The site on Hypoxic response protein 1, from Planctomycetota, poses a problem of mixed chemistry. Its helices and loops place small alanines and larger aliphatic side chains among acidic residues, so a binder has to cover hydrophobic surface while leaving the nearby carboxylates either water or a polar partner.

The target sequence is: MQRVKDVITRGIEHVAGTATVQEAAELMAEKDIGLLAVSNGESANGVITDRDIVVRCLASEKDPRTTAVQQCMTTGIAAVSEDADVAEAGQIMKERQIRRLMVTDGNGVLTGVASLGDLATGCQDDHLRAEVLEQVSRE

The starting design, a minibinder of 92 residues, is: SAVEEVMELMLRFREIWENAPPEDREEIFEEIKEEAREFREKILEKYGKEVHFLIVESKSGNLVVLGAVELDDDDGNRGYEKFFRLRVPRKR

The two are predicted to dock like this:
Amino acid sequence: MQRVKDVITRGIEHVAGTATVQEAAELMAEKDIGLLAVSNGESANGVITDRDIVVRCLASEKDPRTTAVQQCMTTGIAAVSEDADVAEAGQIMKERQIRRLMVTDGNGVLTGVASLGDLATGCQDDHLRAEVLEQVSRE
Amino acid sequence: SAVEEVMELMLRFREIWENAPPEDREEIFEEIKEEAREFREKILEKYGKEVHFLIVESKSGNLVVLGAVELDDDDGNRGYEKFFRLRVPRKR
């Protein structure tokens, strides 16, 4: 039985929800990444992506130097425990029609991102592999 | 098209940044931001389309440009934007 942590690459950078969009973009540039977890020090409240910055700050004519990350972040992000079965993660993706899940440790801290491709590549169960491929085909 | 002109601008910014001597980078960074502002005005006038930029320099000297340009309304694309990202590492 494979667990999510066995098939994903661990690690995600964090930014405070009270940080500015400018600061988030600078961190993305420094770390060469396009996604940050948004946290209040205990657990993540959401994520902010480079696309979120463009769509929700720039396109809305907001000033990234004064706009807080929490105003532009994506909330309600589906998450799964790193200790969960790969099958459970695949089912959540199917039910929610999403291709990525946030991955948390036992304390609710974001530790990584699981993609549909990660699950399909690492899956040893033919039934689950078929289920993952069905989800991809619908996309 | 507006998208093609954005792509040409991103190639120009890459060339400018890659070839910038370290002592000139602050001035060149400001010139890139001004050129992006002028480009936004040009595209709005020429095509009636919005372009948005966020241009940052990392502590390591990497240039990053994030932005979007409005798409043509072809296949239900009205109100949709093509996201673009340029990332240029510091040249030694």

Nothing here has been measured in an assay: all structures and effects on binding are computed predictions.

The binder meets the target with three strands. The first runs from His52, beside the target's Leu58, through Leu54 and Val56 to Ser58, beside the target's Ala29 and Glu30. The second contributes Val64 and Leu66, and the third Phe83, Arg85 and Arg87. Each candidate is made from the best design so far, called the incumbent, and is compared with it.

Could you tell me whether V56A improves this binder's affinity for the target? No, predicted affinity drops. On the first strand, Val56 rests against the target's Ala25 and Glu26. Alanine still reaches both but presumably fills the space less well, and the backbone of binder Lys59 loses its hydrogen bond to target Glu30. The starting design remains the incumbent.

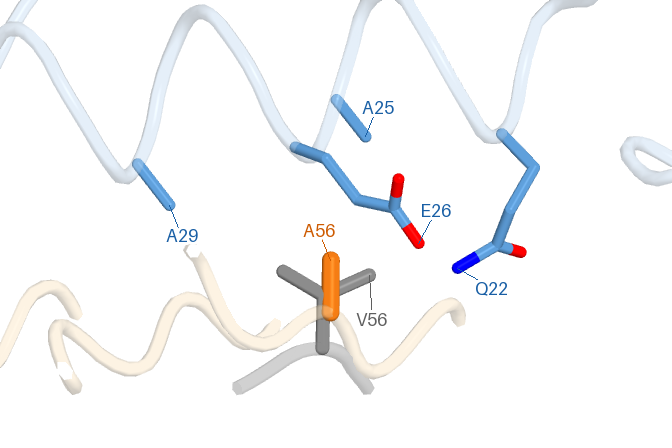
V56A is shown with the old side chain in gray, the new one in orange, and target Gln22, Ala25, Glu26 and Ala29 in blue. Only one of the repeated predictions is pictured each time, with dashes for its possible hydrogen bonds; the text follows the consensus of the predictions, so the two can differ.

If the incumbent acquires L66I, which direction does binding move? Downward, the prediction says. Leu66, on the second strand, lies against the target's Asp50 and Ile53. The candidate has no reliable modelled pose, so its contacts are unknown, but moving the branch closer to the backbone may spoil the fit even at equal volume. Leucine stays.

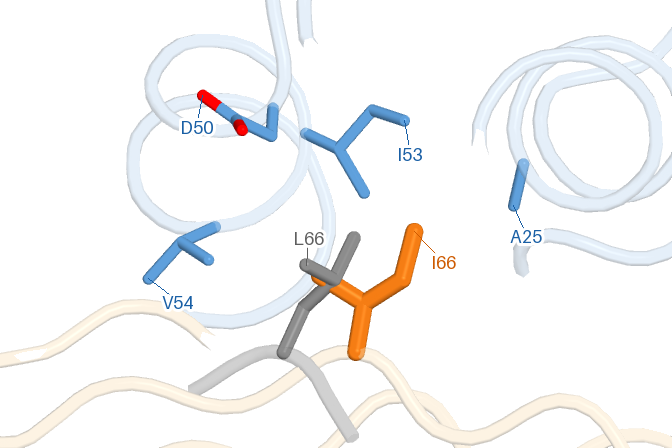
L66I is shown with target Ala25, Asp50, Ile53 and Val54.

Imagine a binder that differs from the incumbent only by R87W: how does its affinity compare? It is predicted to be lower. Arg87, on the third strand, lies along the target's Asp32 and forms a salt bridge with it, whereas tryptophan only grazes that residue and target Ala29. Binder Arg85 picks up a salt bridge to Asp32 and a hydrogen bond to the target's Ile33 backbone, apparently without making up the loss. The mutation is dropped.

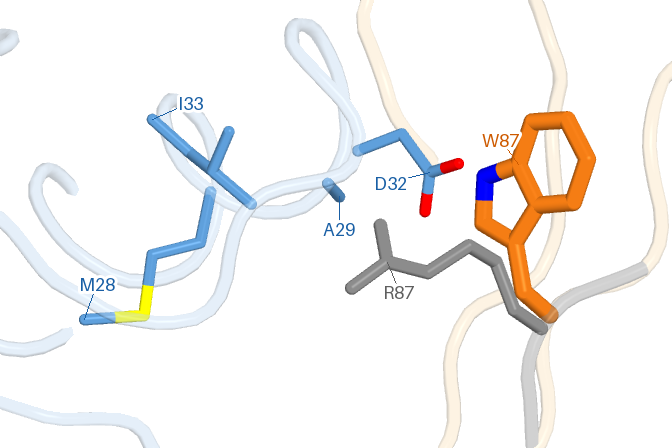
R87W appears beside target Met28, Ala29, Asp32 and Ile33.

Would K33R/L54W make the design worse at binding or better? Far worse, as modelled, and neither mutation is kept. Lys33, in the binder's second helix, has no lasting target contact, while Leu54 on the first strand nestles among the target's Ala25, Leu58 and Pro64. The candidate cannot be placed with confidence. Crowding by the large indole is plausible, but the two mutations are not tested separately.

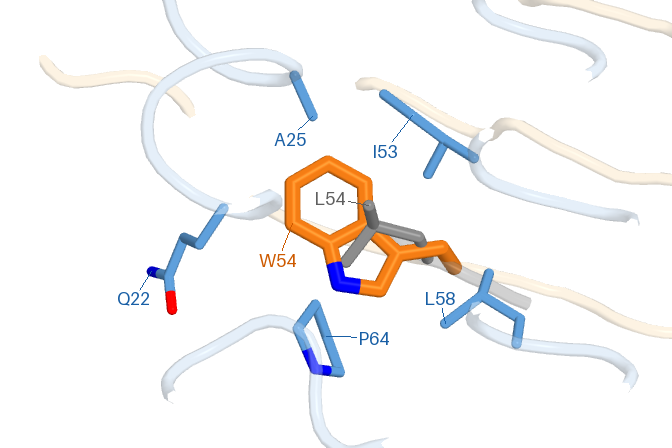
L54W is drawn among target Gln22, Ala25, Ile53, Leu58 and Pro64.

Can you say whether L66Q improves affinity? No, computed affinity falls steeply. Glutamine puts a polar amide where the binder's leucine meets the target's Asp50 and Ile53, and no dependable pose emerges. The cost of taking that amide out of water may contribute. The incumbent stands.

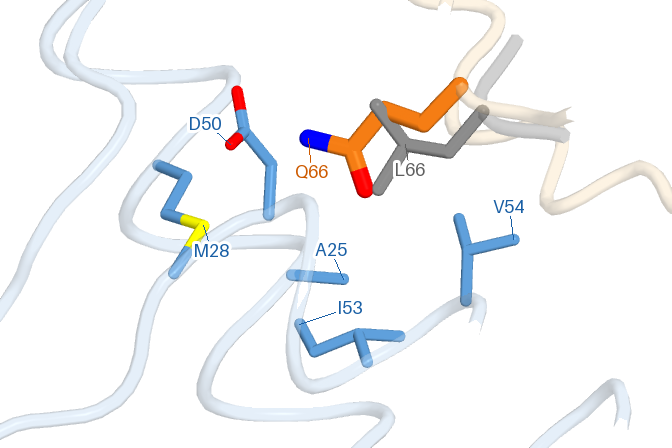
L66Q is shown near target Ala25, Met28, Asp50, Ile53 and Val54.

Suppose the incumbent gains A68V: which way does binding go? Probably nowhere, as the prediction stays flat. Ala68, on the second strand, just brushes the target's Val54, and valine settles against both Val54 and Ala59. However, binder His52 loses its contact with Ala59 and its hydrogen bond to the target's Leu58 backbone. Gain and loss may cancel, and alanine is retained.

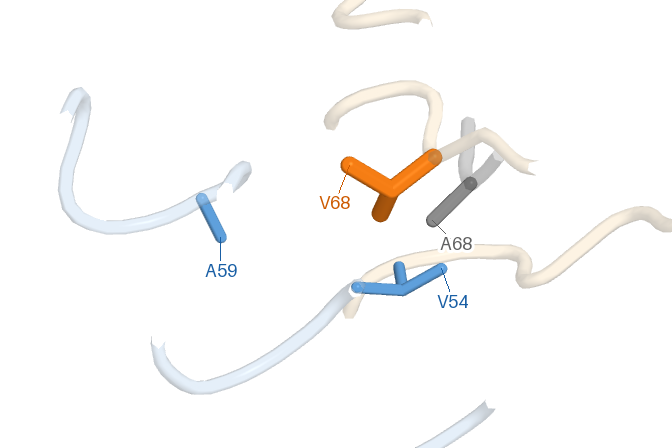
A68V appears with target Val54 and Ala59.

Picture the incumbent with L66A as its only change: how does affinity compare? It is expected to be far lower. A lone methyl group probably cannot cover the target's Asp50 and Ile53 as leucine does, though the pose is too uncertain to confirm a gap. The candidate is set aside.

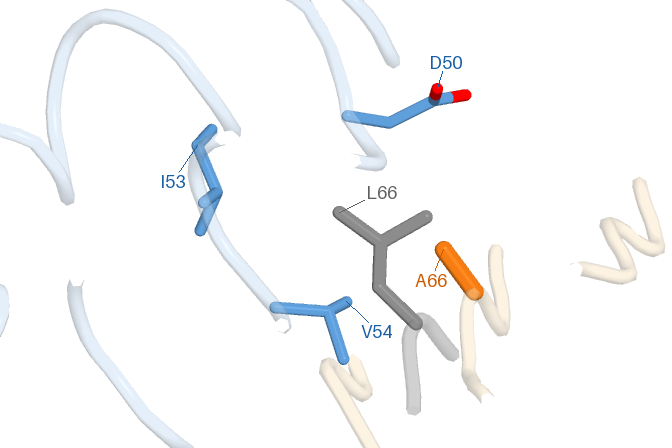
L66A is drawn with target Asp50, Ile53 and Val54.

Hypothetically, does V56I/P89K weaken binding or strengthen it? It strengthens predicted binding. Isoleucine keeps valine's contacts with the target's Ala25 and Glu26 and extends to Ala29. In a binder loop, Pro89 has no steady partner on the target, while lysine forms a salt bridge with the target's Asp32. Either the added packing or the charge pairing could be responsible, and both mutations pass into the new incumbent.

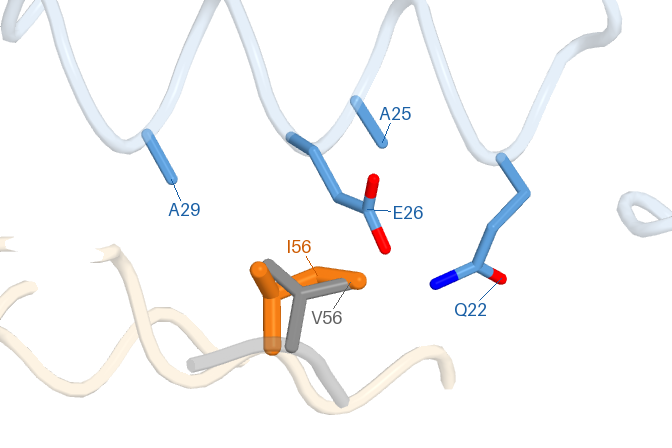
V56I is shown beside target Gln22, Ala25, Glu26 and Ala29.

Would you tell me whether F83Q raises affinity? No, modelled affinity declines. Phe83, on the third strand, spreads over the target's Asp50, Arg51 and Val54, and glutamine exchanges the Asp50 contact for one with Val55. Elsewhere, binder His52, Leu54 and Leu66 gain contacts with target Glu61, Pro64 and Ile53, respectively. The broad aromatic face seems to be worth more than these additions, and phenylalanine stays.

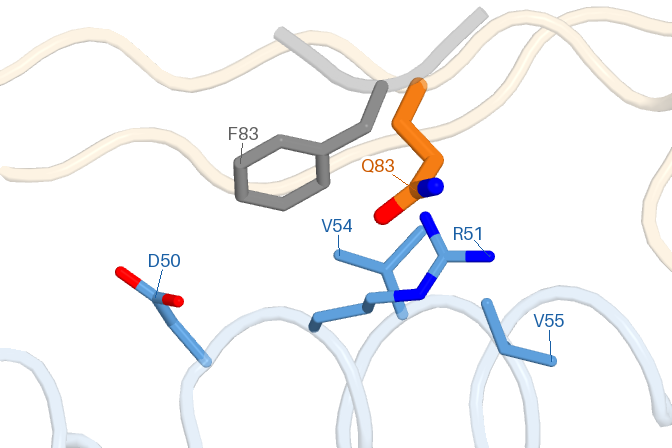
F83Q appears with target Asp50, Arg51, Val54 and Val55.

Where does binding move if the incumbent takes on L66V/A68V? Sharply downward, by prediction. In the incumbent, Leu66 leans on target Asp50 and Ala68 hardly reaches target Val54, while the double mutant yields no trustworthy pose. Since A68V alone was neutral in the starting design, the shorter, beta-branched residue at 66 is the likelier cause. Neither mutation is carried forward.

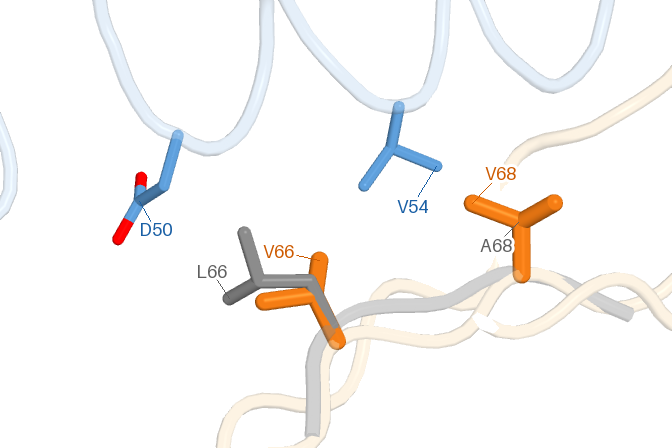
L66V/A68V is laid onto the earlier design's pose, with target Asp50 and Val54.

Consider a version that differs from the incumbent only by F83L: how does its affinity compare? The computed affinity is lower. Leucine holds on to the target's Arg51 and Val54 but gives up phenylalanine's contact with Asp50, and binder Ser60 loses a hydrogen bond to target Glu30. Hydrophobicity alone appears insufficient here, so the ring's size or shape may matter. The incumbent is unchanged.

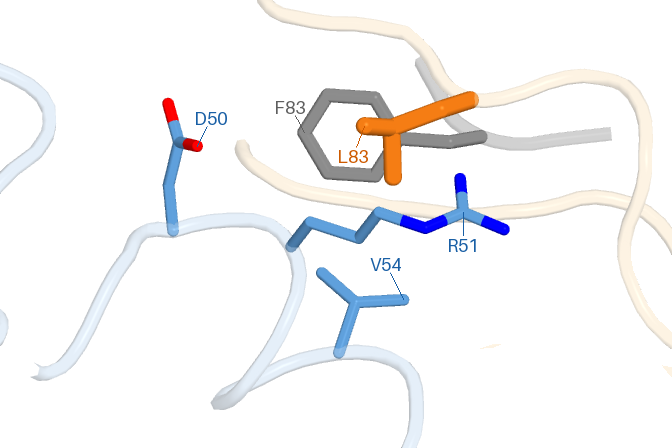
F83L is drawn against target Asp50, Arg51 and Val54.

Would binding be better or worse with F53L/S58N? Much worse, according to the prediction, so both first-strand mutations are discarded. Binder Phe53 only skims the target's Leu58, while binder Ser58 fits against target Ala29 and Glu30 and hydrogen bonds to the latter. Asparagine may be too large for that spot, but with paired mutations and no credible pose the cause remains open.

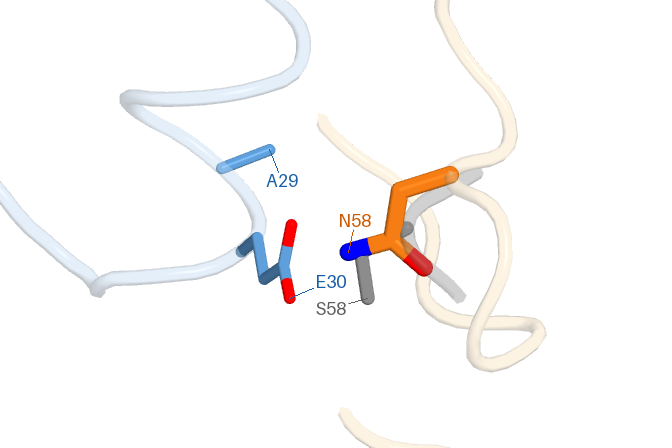
S58N is shown with target Ala29 and Glu30.

May I ask whether F53Y improves affinity? Yes, predicted affinity rises, and this candidate becomes the incumbent. Tyrosine, like phenylalanine, makes only glancing contact with the target's Leu58. Elsewhere, binder Asn62 gains a hydrogen bond to the target's Ala29 backbone, and binder Arg87 loses its salt bridge with target Asp32. These contacts do not clearly explain the improvement.

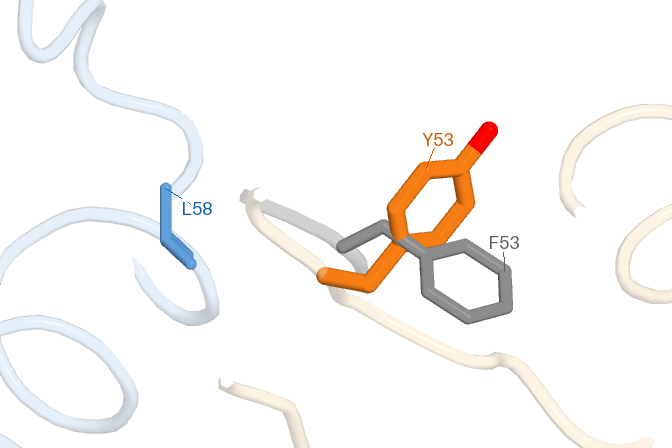
F53Y appears next to target Leu58.

Should the incumbent acquire V64L, in which direction does binding shift? Upward, most likely, as modelled. Both side chains sit on the target's Ala29 from the second strand. With leucine there, binder Leu54 and Leu66 gain contacts with target Pro64 and Ile53, respectively, and binder Asn62 adds a hydrogen bond to the target's Glu30 backbone. The longer side chain may help seat the whole sheet, and it joins the incumbent.

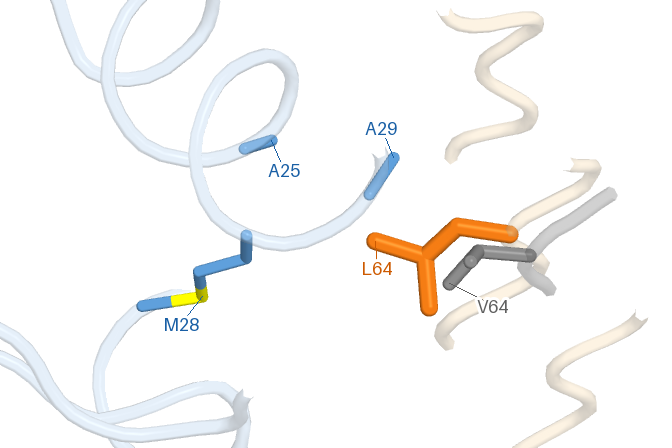
V64L is drawn with target Ala25, Met28 and Ala29.

Imagine H52Y as the sole difference from the incumbent: how does affinity compare? It is predicted to be roughly unchanged. Tyrosine preserves histidine's packing against the target's Leu58 and Ala59 but lacks the hydrogen bond to the Leu58 backbone. That bond may be worth little, or the larger ring may compensate. Histidine is retained.

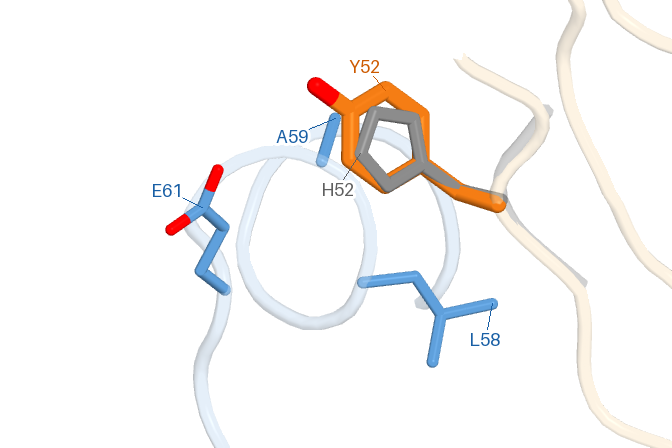
H52Y is shown near target Leu58, Ala59 and Glu61.

Hypothetically, would H52Y/I56V make binding worse or better? Neither, in the computed result. Binder Tyr52 again keeps the packing without histidine's hydrogen bond, and Val56 touches the target's Ala25 and Glu26 without isoleucine's reach to Ala29. The interface seems to tolerate both losses, and the incumbent holds its place.

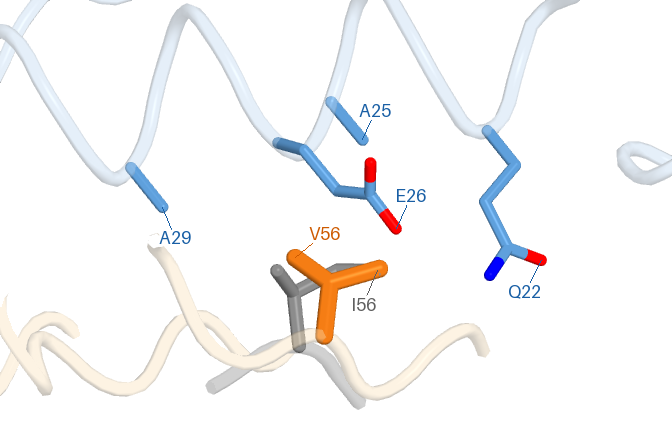
I56V appears with target Gln22, Ala25, Glu26 and Ala29.

Could you say whether Y80L improves affinity? No, predicted affinity is steady. At this third-strand position neither tyrosine nor leucine makes sustained contact with the target, which probably explains the indifference. Tyrosine stays.

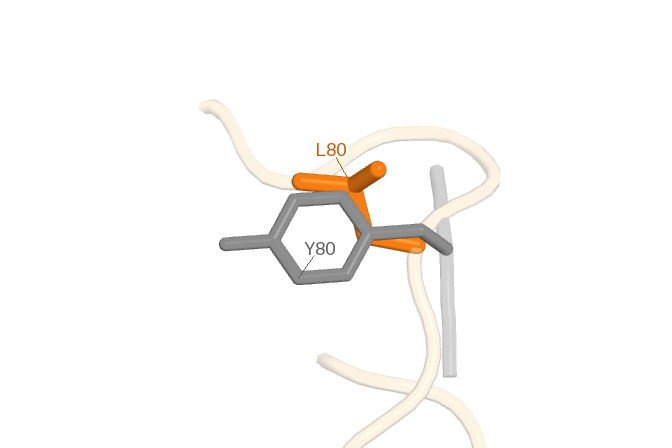
Y80L is shown with no target residue close enough to be drawn.

If the incumbent receives I56V alone, where does binding go? It is expected to stay level, and isoleucine is kept. Valine gives up the target's Ala29 while retaining Ala25 and Glu26. This suggests that P89K may have supplied the earlier gain from V56I/P89K, although the binder has since changed at other positions.

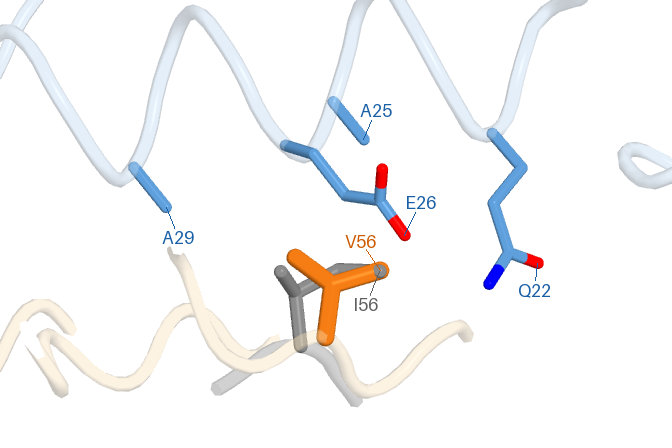
I56V is drawn beside target Gln22, Ala25, Glu26 and Ala29.

Take a binder that departs from the incumbent only by R85H: how does its affinity compare? Modelled affinity is comparable. Arg85, on the third strand, rests on the target's Asp50 and forms a salt bridge with it, while histidine has no persistent target contact. Binder Arg87 also pairs with Asp50 in the incumbent, which may make Arg85 dispensable. The mutation is not adopted.

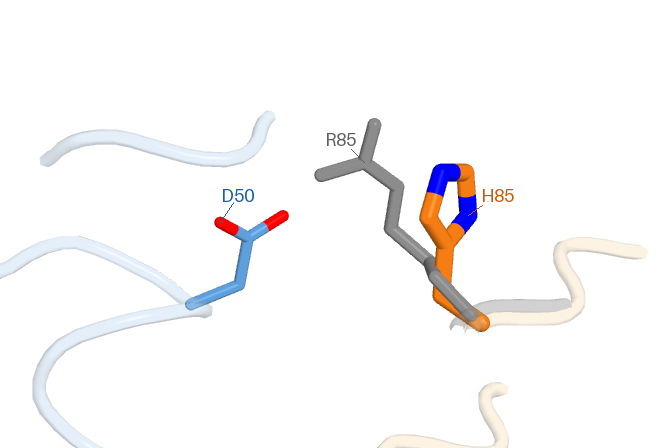
R85H is shown with target Asp50.

The best design overall carries F53Y/V56I/V64L/P89K. It is predicted to bind far better than the starting design, and its interface is modelled with confidence.

Its sequence is: SAVEEVMELMLRFREIWENAPPEDREEIFEEIKEEAREFREKILEKYGKEVHYLIIESKSGNLLVLGAVELDDDDGNRGYEKFFRLRVKRKR

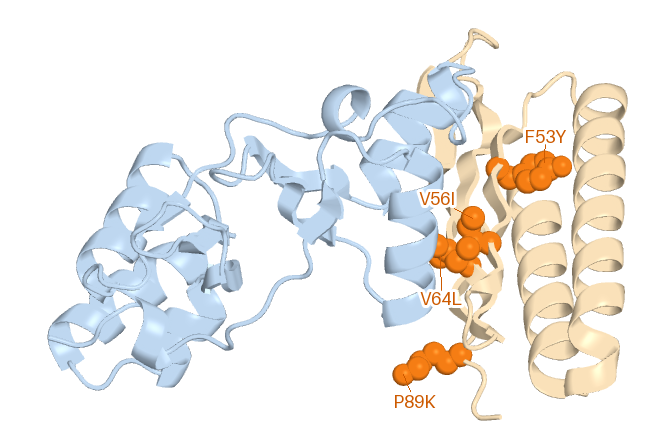
The whole final complex is shown with the target in pale blue, the binder in pale orange, and the side chains of F53Y/V56I/V64L/P89K as orange spheres.

For this target, the predictions favor a sheet whose hydrophobic side chains closely match the helical surface. The clearest preference is for leucine at binder position 66, against target Asp50 and Ile53, where isoleucine fares worse and glutamine and alanine far worse. Nearby, position 83 does better with phenylalanine than with leucine or glutamine over target Asp50, Arg51 and Val54. Along the target helix bearing Ala25 and Ala29, the binder is best served by leucine at 64 and by valine or isoleucine at 56. Tyrosine is preferred to phenylalanine at 53, for reasons the contacts leave unclear.

Around this packing, the favored design offers polar partners. Binder Ser58, Lys59, Ser60 and Asn62 hydrogen bond to target Glu30, binder Arg87 pairs with target Asp50, and binder Lys89 lies against target Asp32, though without its earlier salt bridge. Binder positions 52, 68, 80 and 85 tolerate the single replacements tried. The predictions argue against replacing the binder's Leu66 or Phe83, shrinking position 56 to alanine, or trading Arg87 for tryptophan. They also suggest caution about enlarging its Leu54 or Ser58, though that evidence comes only from paired mutations.